Nanobody variants against Lactococcus ComGG

Target, competence protein ComGG from Lactococcus (possibly one domain of it): MFSMFLQFYLERQIDDARQLRSEKEQLTAELMVSVALKTDLKSQGQIHFDSGDLSYNLLTDSSASSKITDHSSDEKTYQFSIHLKDGANFQIKN

Starting binder, a nanobody (VHH) of 125 residues: QVQLQESGGGLVQAGGSLRLSCAASGRISSNAIMGWFRKAPGKEREFVAAIRLSSGNTYYADSVKGRFAFSRDNAKNTVYLQMNSLKPEDTAVYYCVAIQPLGYTATSIDLKDYWGQGTQVTVSS

Modelled complex:
């Protein structure tokens, strides 16, 4: 009984450490996208950060066709591909 | 809909300190990131600091590490940036940002971000 509680505690500590690293990587990627969106983006391009590289492509307005009540006919959506220097990769749509 | 209001900017001499506040109205996801960016004339927006609300983990740009400290009130929806040892290079409009994940797939993340109107920080030499 006591060893089951210890095993559960240890597994949670390992999962917490993995989650913390994954959270830092994900947060970094999300911040890079937010910075990119505040620049004058072309239809495609690349932006270099200290943390890694971001590339982007303008998606056609296919996201508008997936919405039932979309009243914004010229809304742009980008696909971002992020490669962090620690090797993590993310795909982010915004 | 989320609205962000920055406060606490002003004029300070080099070496001085300021504390910025960002209050959010509306619903903020527990997985949101709240952070600070700054824009100086003739420069691109620069990341300054951020916090993941779920974990409380903070992240800083290299240019501000050791000088700036992120915190939040125990009351939800308000974050702070303590800025110490200020330099003229820190002069900028500081923007609060909230970044909310709207959804996750196996291969991608959908995001929405919200920005405040900005607060001016001026550091005189």
């Amino acid at each position: 009984m006591f060893s089951m509680f210890l095993q559960f505690y240890l597994e949670r500590q390992i999962d917490d450490a993995r989650q913390l690293r994954s959270e830092k990587e994900q947060l970094t990627a999300e911040l890079m996208v937010s910075v990119a969106l505040k620049t004058d983006l072309k239809s495609q391009g690349q932006i270099h950060f200290d943390s890694g590289d971001l590339s982007y492509n303008l998606l056609t307005d296919s996201s508008a066709s997936s919405k039932i009540t979309d009243h914004s006919s010229d809304e742009k959506t980008y696909q971002f591909s992020i490669h962090l220097k620690d090797g993590a990769n993310f795909q982010i749509k915004n | 809909q989320v609205q962000l209001q920055e406060s606490g900017g002003g004029l300070v001499q080099a070496g001085g300190s300021l504390r910025l506040s960002c209050a959010a109205s509306g619903r903020i996801s527990s997985n949101a990131i709240m952070g600070w960016f700054r824009k100086a004339p003739g420069k691109e927006r620069e990341f300054v600091a951020a916090i993941r609300l779920s974990s409380g983990n903070t992240y800083y740009a290299d240019s501000v590490k050791g000088r700036f400290a992120f915190s939040r009130d125990n009351a939800k929806n308000t974050v702070y940036l303590q800025m110490n040892s200020l330099k003229p290079e820190d002069t900028a409009v500081y923007y609060c940002v909230a970044i909310q994940p709207l959804g996750y797939t196996a291969t991608s993340i959908d995001l929405k971000d919200y920005w405040g109107q900005g607060t001016q920080v001026t550091v005189s030499s």

The site consisted of a helical stretch of the target, from L20 to K38, and a neighbouring strand that included Q91 to N94. In the starting design, the binder's CDR2 gathered around target E23, and framework residues F37, R45, F47 and W115 covered the helix from L31 to K38. CDR3 paired with the strand through backbone hydrogen bonds from I109 and L111. Numbering is sequential along each chain and follows no antibody scheme. Nothing was measured in the lab: every structure and every effect on binding came from computational prediction.

P101H/D113A, in the binder's CDR3, was expected to raise affinity for the target, and this variant became the current lead. P101 had made no lasting contact, whereas the histidine just reached target Q26 and E30. The alanine rested against target S34 in place of the aspartate's hydrogen bond. Binder W115 gained a hydrogen bond to the S34 backbone, and L111 gained contact with target V33. The two changes came together, so neither could be credited alone.

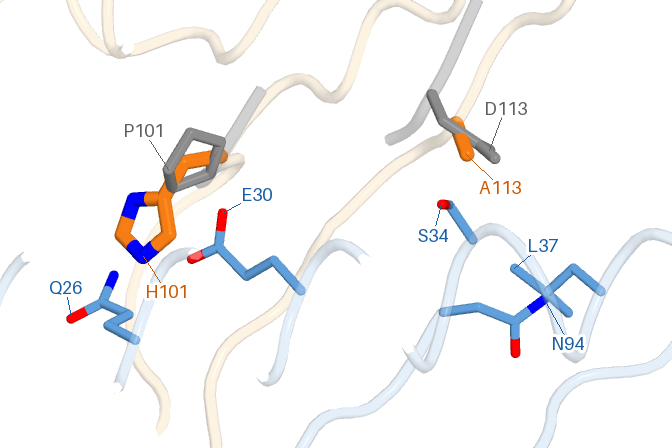
Binder changes P101H/D113A near target Q26, E30 and S34, with old side chains in gray, new ones in orange and target residues in blue. In every panel, a dashed line is a polar contact in that particular model; only those that persist from model to model count as bonds in the text.

Were L111A adopted in CDR3, the prediction was that the target would be held far more weakly, so the current lead stayed. The leucine had lain between target E30 and V33 on the helix and I92 on the strand, with its backbone bonded to K93. With alanine, the binder could not be placed reliably. Alanine can make the same backbone bond, which suggested that the missing nonpolar bulk was the problem.

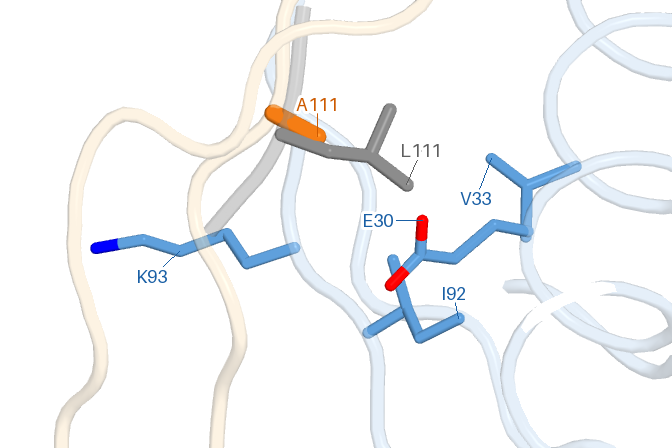
Binder change L111A, laid onto the earlier design's pose, with target E30, V33, I92 and K93.

For S108Q, also in CDR3, the computed consequence was better binding, and the change was carried forward. The serine had sat against target Q91 and I92, while the glutamine formed a hydrogen bond with target Q79. Its longer side chain probably brought a polar group within reach of that partner. Elsewhere, binder W115 picked up contact with target V35.

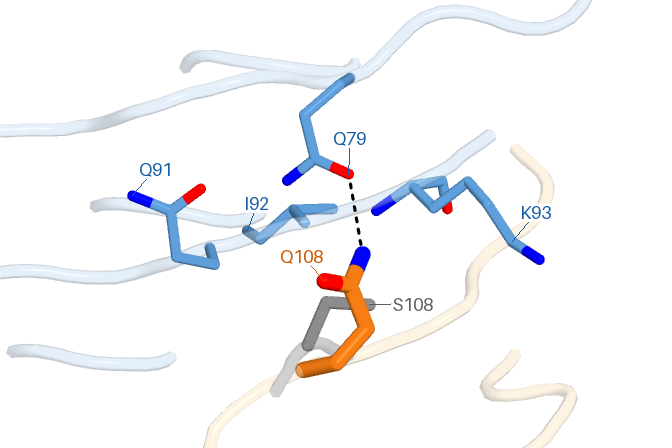
Binder change S108Q with target Q79, Q91, I92 and K93.

L111A, repeated in the binder that now carried Q108, was expected to lower affinity sharply and was dropped. The leucine had again touched target E30, V33 and I92, and trimming it again left no dependable model of the complex. The new bond to target Q79 apparently could not make up for that packing.

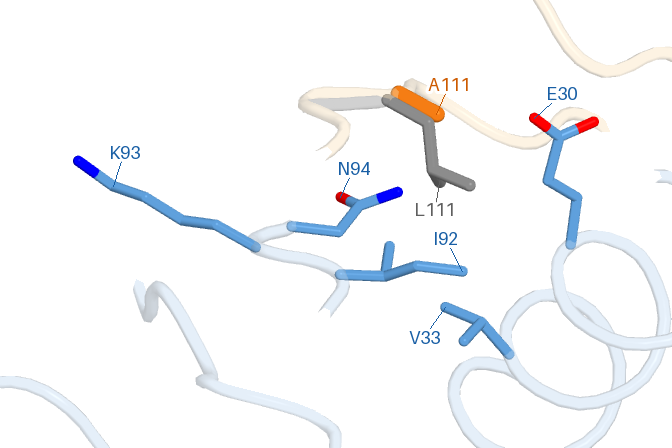
Binder change L111A with target E30, V33, I92, K93 and N94.

With Y59D in CDR2, the target was predicted to be held much more weakly, and the tyrosine was kept. Y59 had hydrogen-bonded to target E23 and lain against K24 and L27. The aspartate variant had no trustworthy placement, so its contacts could not be read. A short acid would plausibly lose the ring's packing and be repelled by E23.

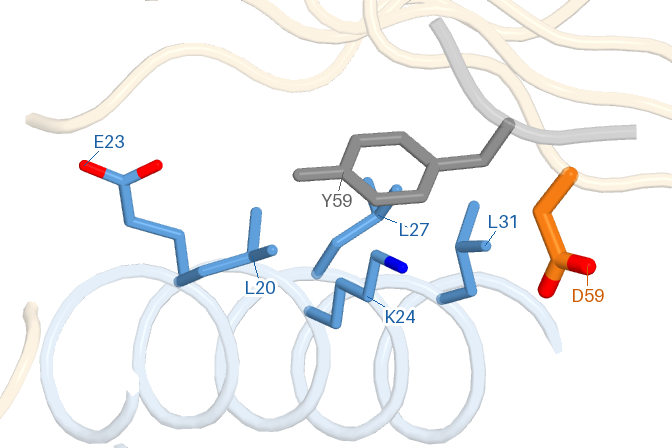
Binder change Y59D with target E23, K24 and L27.

The modelled consequence of Y59K/D110F, spanning CDR2 and CDR3, was far worse binding, and neither change was kept. The pair removed both the ring that lay on the target helix and the salt bridge from binder D110 to target K93. How this variant would sit on the target was uncertain, and either loss could have been responsible.

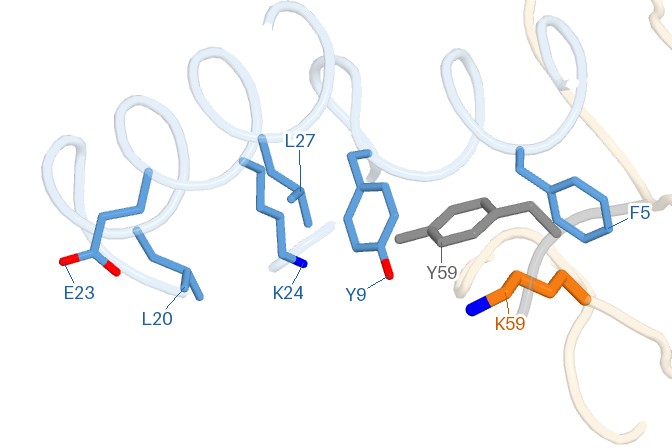
Binder change Y59K with target L20, E23, K24 and L27.

R52K in the binder's CDR2 was expected to raise affinity, and it entered the current lead. The arginine had touched target E23 and formed a salt bridge with E30, while the lysine kept only the E23 contact. Binder A50 now met target L27, and Y59 met target L20. The slimmer cation may have let CDR2 settle against the helix, a fit apparently worth more than the salt bridge.

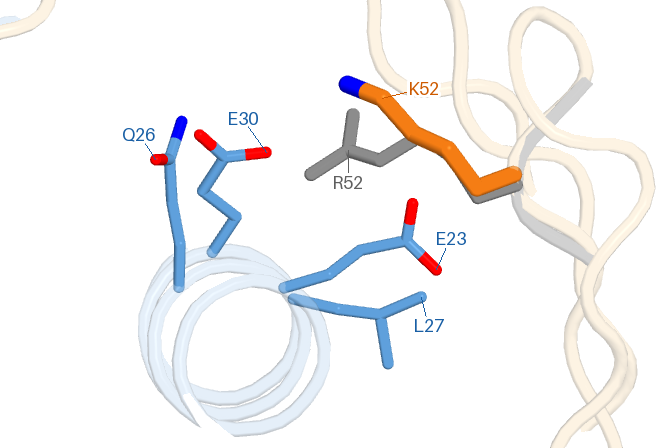
Binder change R52K with target E23, Q26, L27 and E30.

Had H101Y/K112S been adopted in CDR3, the predicted hold on the target would have been far weaker, and the pair was set aside. The tyrosine touched and hydrogen-bonded to target E30 as the histidine had, and the serine grazed target N94 as the lysine had. Elsewhere, binder I33 lost contact with target E30, and K52 with target E23. The contacts at the changed positions did not explain so large a drop.

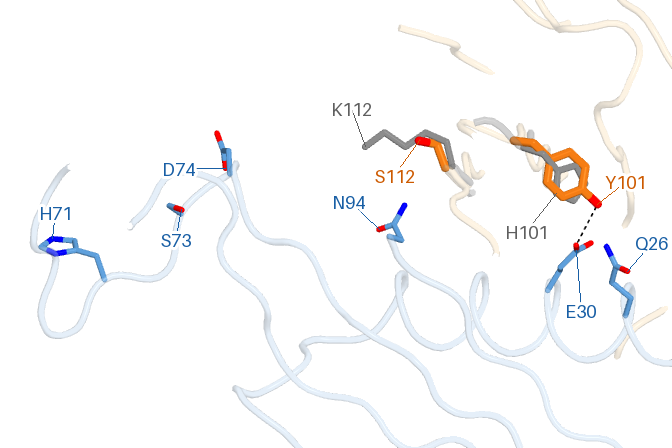
Binder changes H101Y/K112S with target Q26, E30, D74 and N94.

For D110N/K112T in CDR3, computed binding worsened greatly, and the current lead stood. The variant gave no reliable bound arrangement. Asparagine is close to aspartate in shape but lacks the charge that had paired with target K93, whereas binder K112 had only brushed target N94. That made the salt bridge the likelier cause, although no variant changed D110 alone.

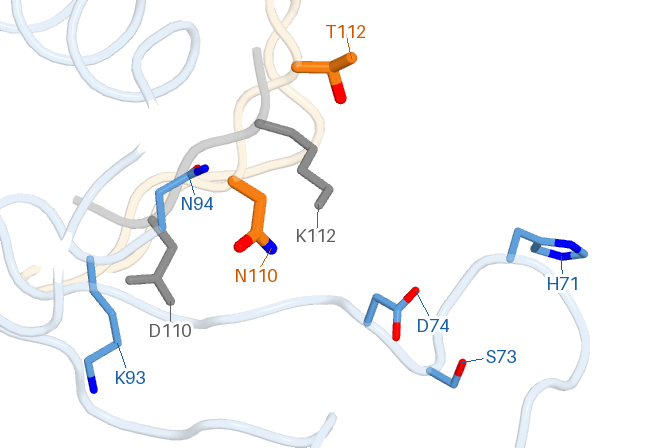
Binder changes D110N/K112T with target D74, K93 and N94.

Y104V/A113D in the binder's CDR3 was expected to increase affinity, and both changes were carried forward. Position 104 made no persistent target contact as either residue. The restored aspartate hydrogen-bonded to target S34 and N94, linking helix and strand where alanine had only rested on S34. Binder L111 gained contact with N94, while I33 left target E30 and I99 left E30 and L31. The polar link offered a plausible reason for the gain, but an effect of V104 on the loop's shape could not be excluded.

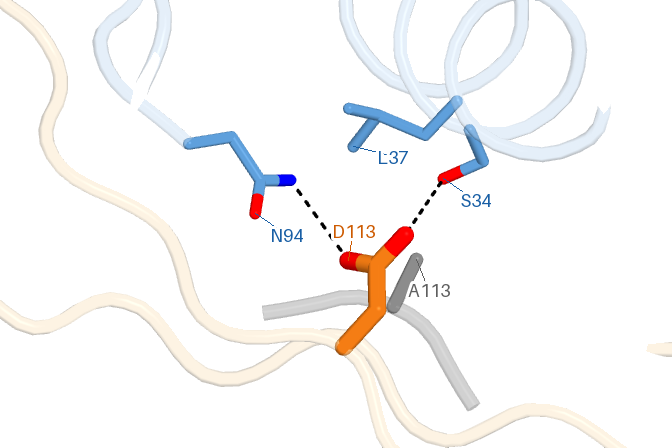
Binder change A113D with target S34, L37 and N94.

Were D113E adopted, the target was predicted to be held more weakly, so the aspartate stayed. Glutamate kept the hydrogen bond to target S34 but lost the one to N94, and binder S55 lost its bond to target E23. Since the charge was unchanged, the extra methylene probably made the side chain a poorer fit between S34 and N94.

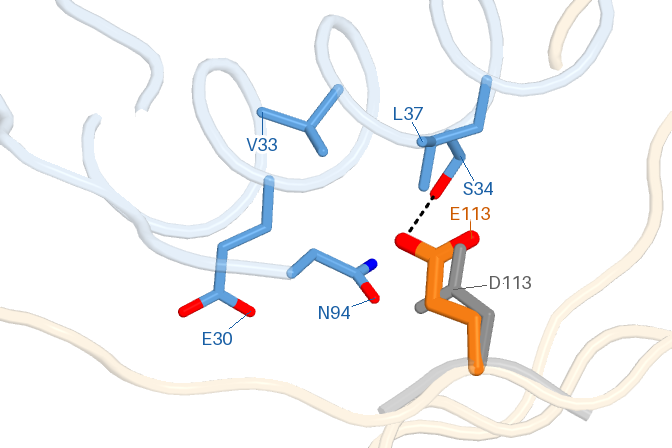
Binder change D113E with target S34, L37 and N94.

For N57T in CDR2, modelled binding held about level, and the current lead kept its asparagine. Threonine made no stable contact in place of the hydrogen bond to target E23, and binder S55 and Y59 lost their bonds to E23 too. Binder K52 formed a salbridge-type charge pair with that glutamate instead, which may have offset the losses.

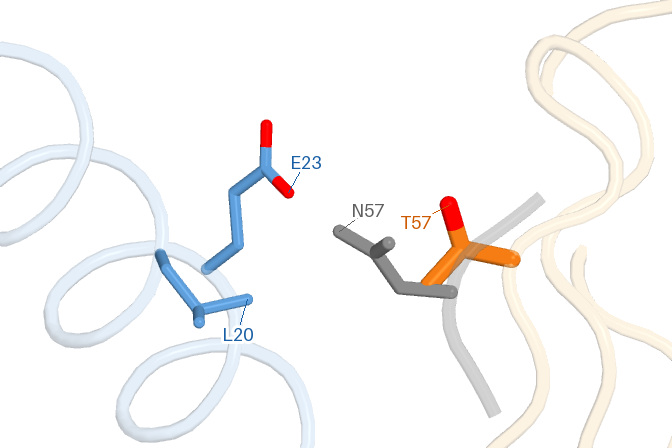
Binder change N57T with target L20 and E23.

L111S/D113Y in the binder's CDR3 was expected to lower affinity greatly and was not taken up. The serine kept the backbone bond to target K93 and hydrogen-bonded to E30, but gave up the leucine's packing against E30, I92 and N94. The tyrosine bonded to E30 and spread over target V33, S34, L37 and N94, without the aspartate's bonds to S34 and N94. The loss agreed with the L111A variants, though the tyrosine may have contributed despite its broad contact.

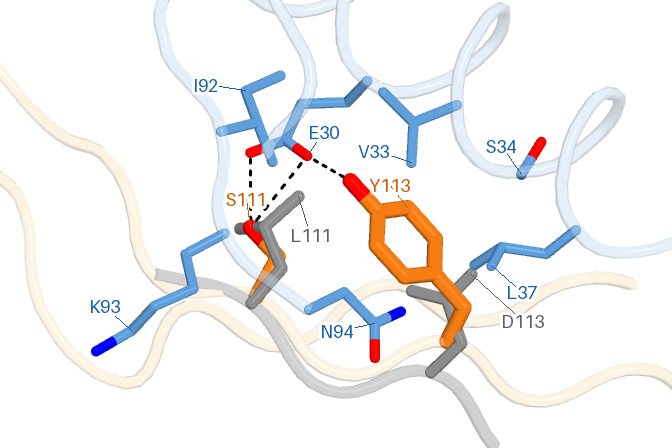
Binder changes L111S/D113Y with target E30, S34, I92, K93 and N94.

With Y59H/Q108Y, in CDR2 and CDR3, the predicted grip on the target was weaker, and the pair was dropped. Histidine retained the hydrogen bond to target E23 and the contacts with K24 and L27, but no longer packed against E23. The tyrosine at 108 lay on target Q91 and K93 and lacked the bond to Q79. Either the smaller ring at 59 or that missing bond could have accounted for the decline.

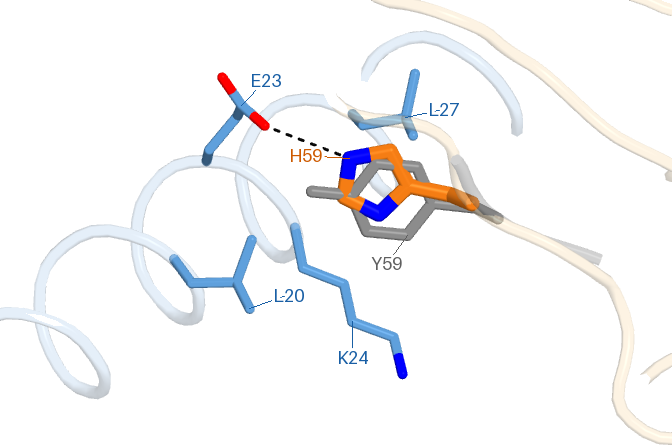
Binder change Y59H with target L20, E23, K24 and L27.

The computed consequence of K52R/T105S, in CDR2 and CDR3, was worse binding, which left the current lead in place. Arginine regained its salt bridge with target E30, while binder H101 lost its packing on that residue. Position 105 had no sustained target contact before or after. The result matched the earlier preference for lysine, perhaps because arginine competed with H101 for room at E30, but T105S was not tested separately.

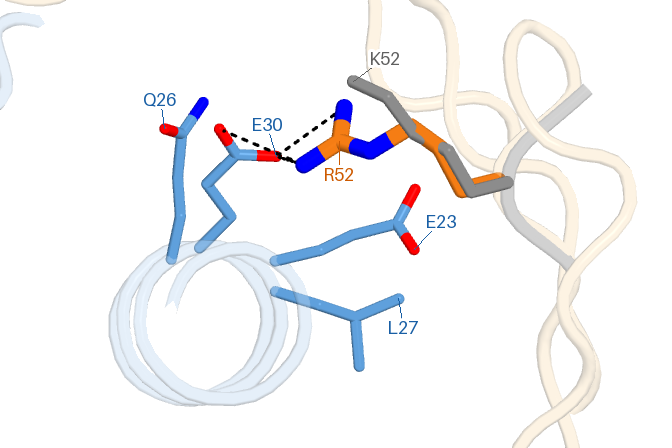
Binder change K52R with target E23, Q26, L27 and E30.

Y59E in the binder was expected to cut affinity steeply, and it was rejected. Glutamate still reached target K24 and L27 but lost both the hydrogen bond and the packing with E23. Binder K52 and S55 also lost their contacts with E23. As with Y59D, removing the ring and placing an acid near a target acid seemed the likely cause.

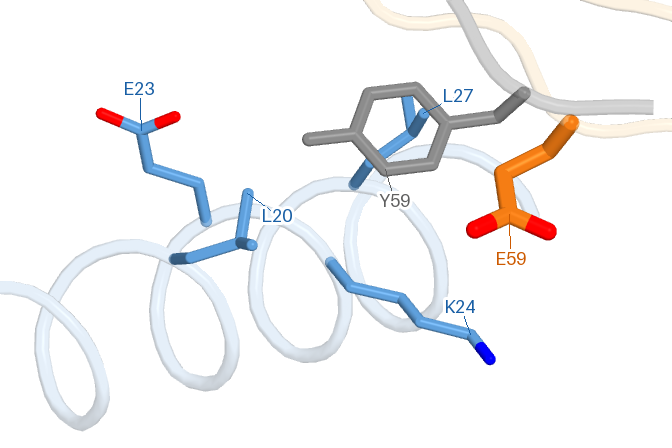
Binder change Y59E with target L20, E23, K24 and L27.

Had H101Y/L111H been adopted in CDR3, the target was expected to be held far more weakly, so neither change was kept. Both original residues had touched target E30, and L111 had also lain against I92 and N94. No credible placement emerged for the variant. A polar ring probably suited the leucine's niche poorly, but H101Y had appeared in another unfavorable pair and could have shared the blame.

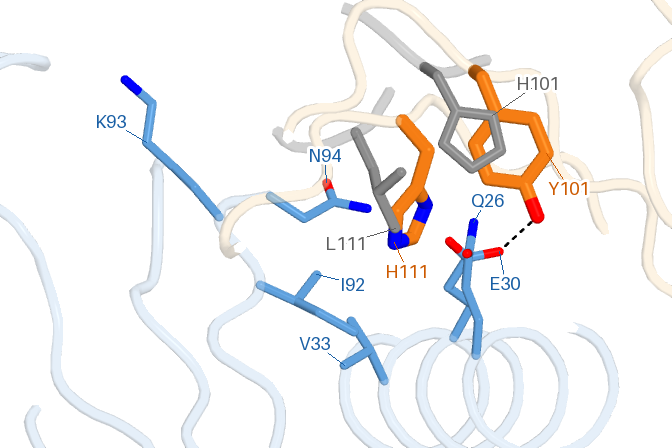
Binder changes H101Y/L111H with target E30, V33, I92 and N94.

The best design overall carried R52K/P101H/Y104V/S108Q, with position 113 back at its original aspartate. It was predicted to bind far better than the starting design, and its interface was modelled with confidence.

Final sequence: QVQLQESGGGLVQAGGSLRLSCAASGRISSNAIMGWFRKAPGKEREFVAAIKLSSGNTYYADSVKGRFAFSRDNAKNTVYLQMNSLKPEDTAVYYCVAIQHLGVTATQIDLKDYWGQGTQVTVSS

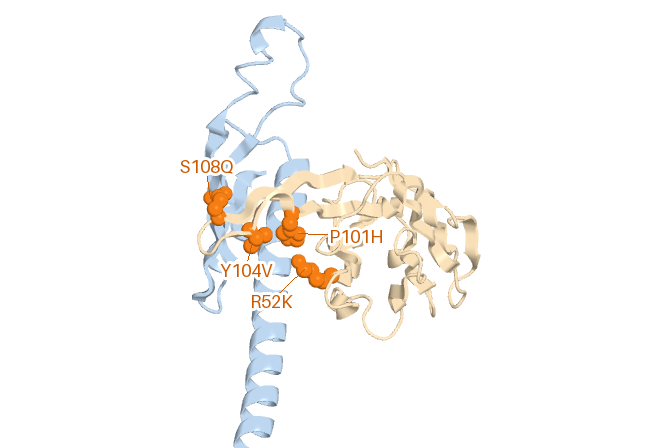
The whole final complex, with the target in pale blue, the binder in pale orange and the side chains that differ from the start as orange spheres.

Along the target strand, the predictions favored a CDR3 that paired backbone to backbone with Q91 and K93 through I109 and L111, with the nonpolar L111 side chain filling the space between helix and strand. Around it they favored polar side chains of suitable reach: glutamine at 108 for target Q79, aspartate over glutamate at 113 for target S34 and N94 and, on the evidence of paired changes only, an acid at 110 for target K93 and histidine at 101 for target E30.

Along the helix, they favored tyrosine at binder position 59 against target E23, K24 and L27, and lysine over arginine at 52, while position 57 tolerated threonine. The framework aromatics F37, F47 and W115 covered target L31 to K38 but were never varied. The changes the predictions most clearly argued against were a small or polar residue at 111 and an acid at 59. Tyrosine at 101 and loss of the charge at 110 were also suspect, although neither was tried alone.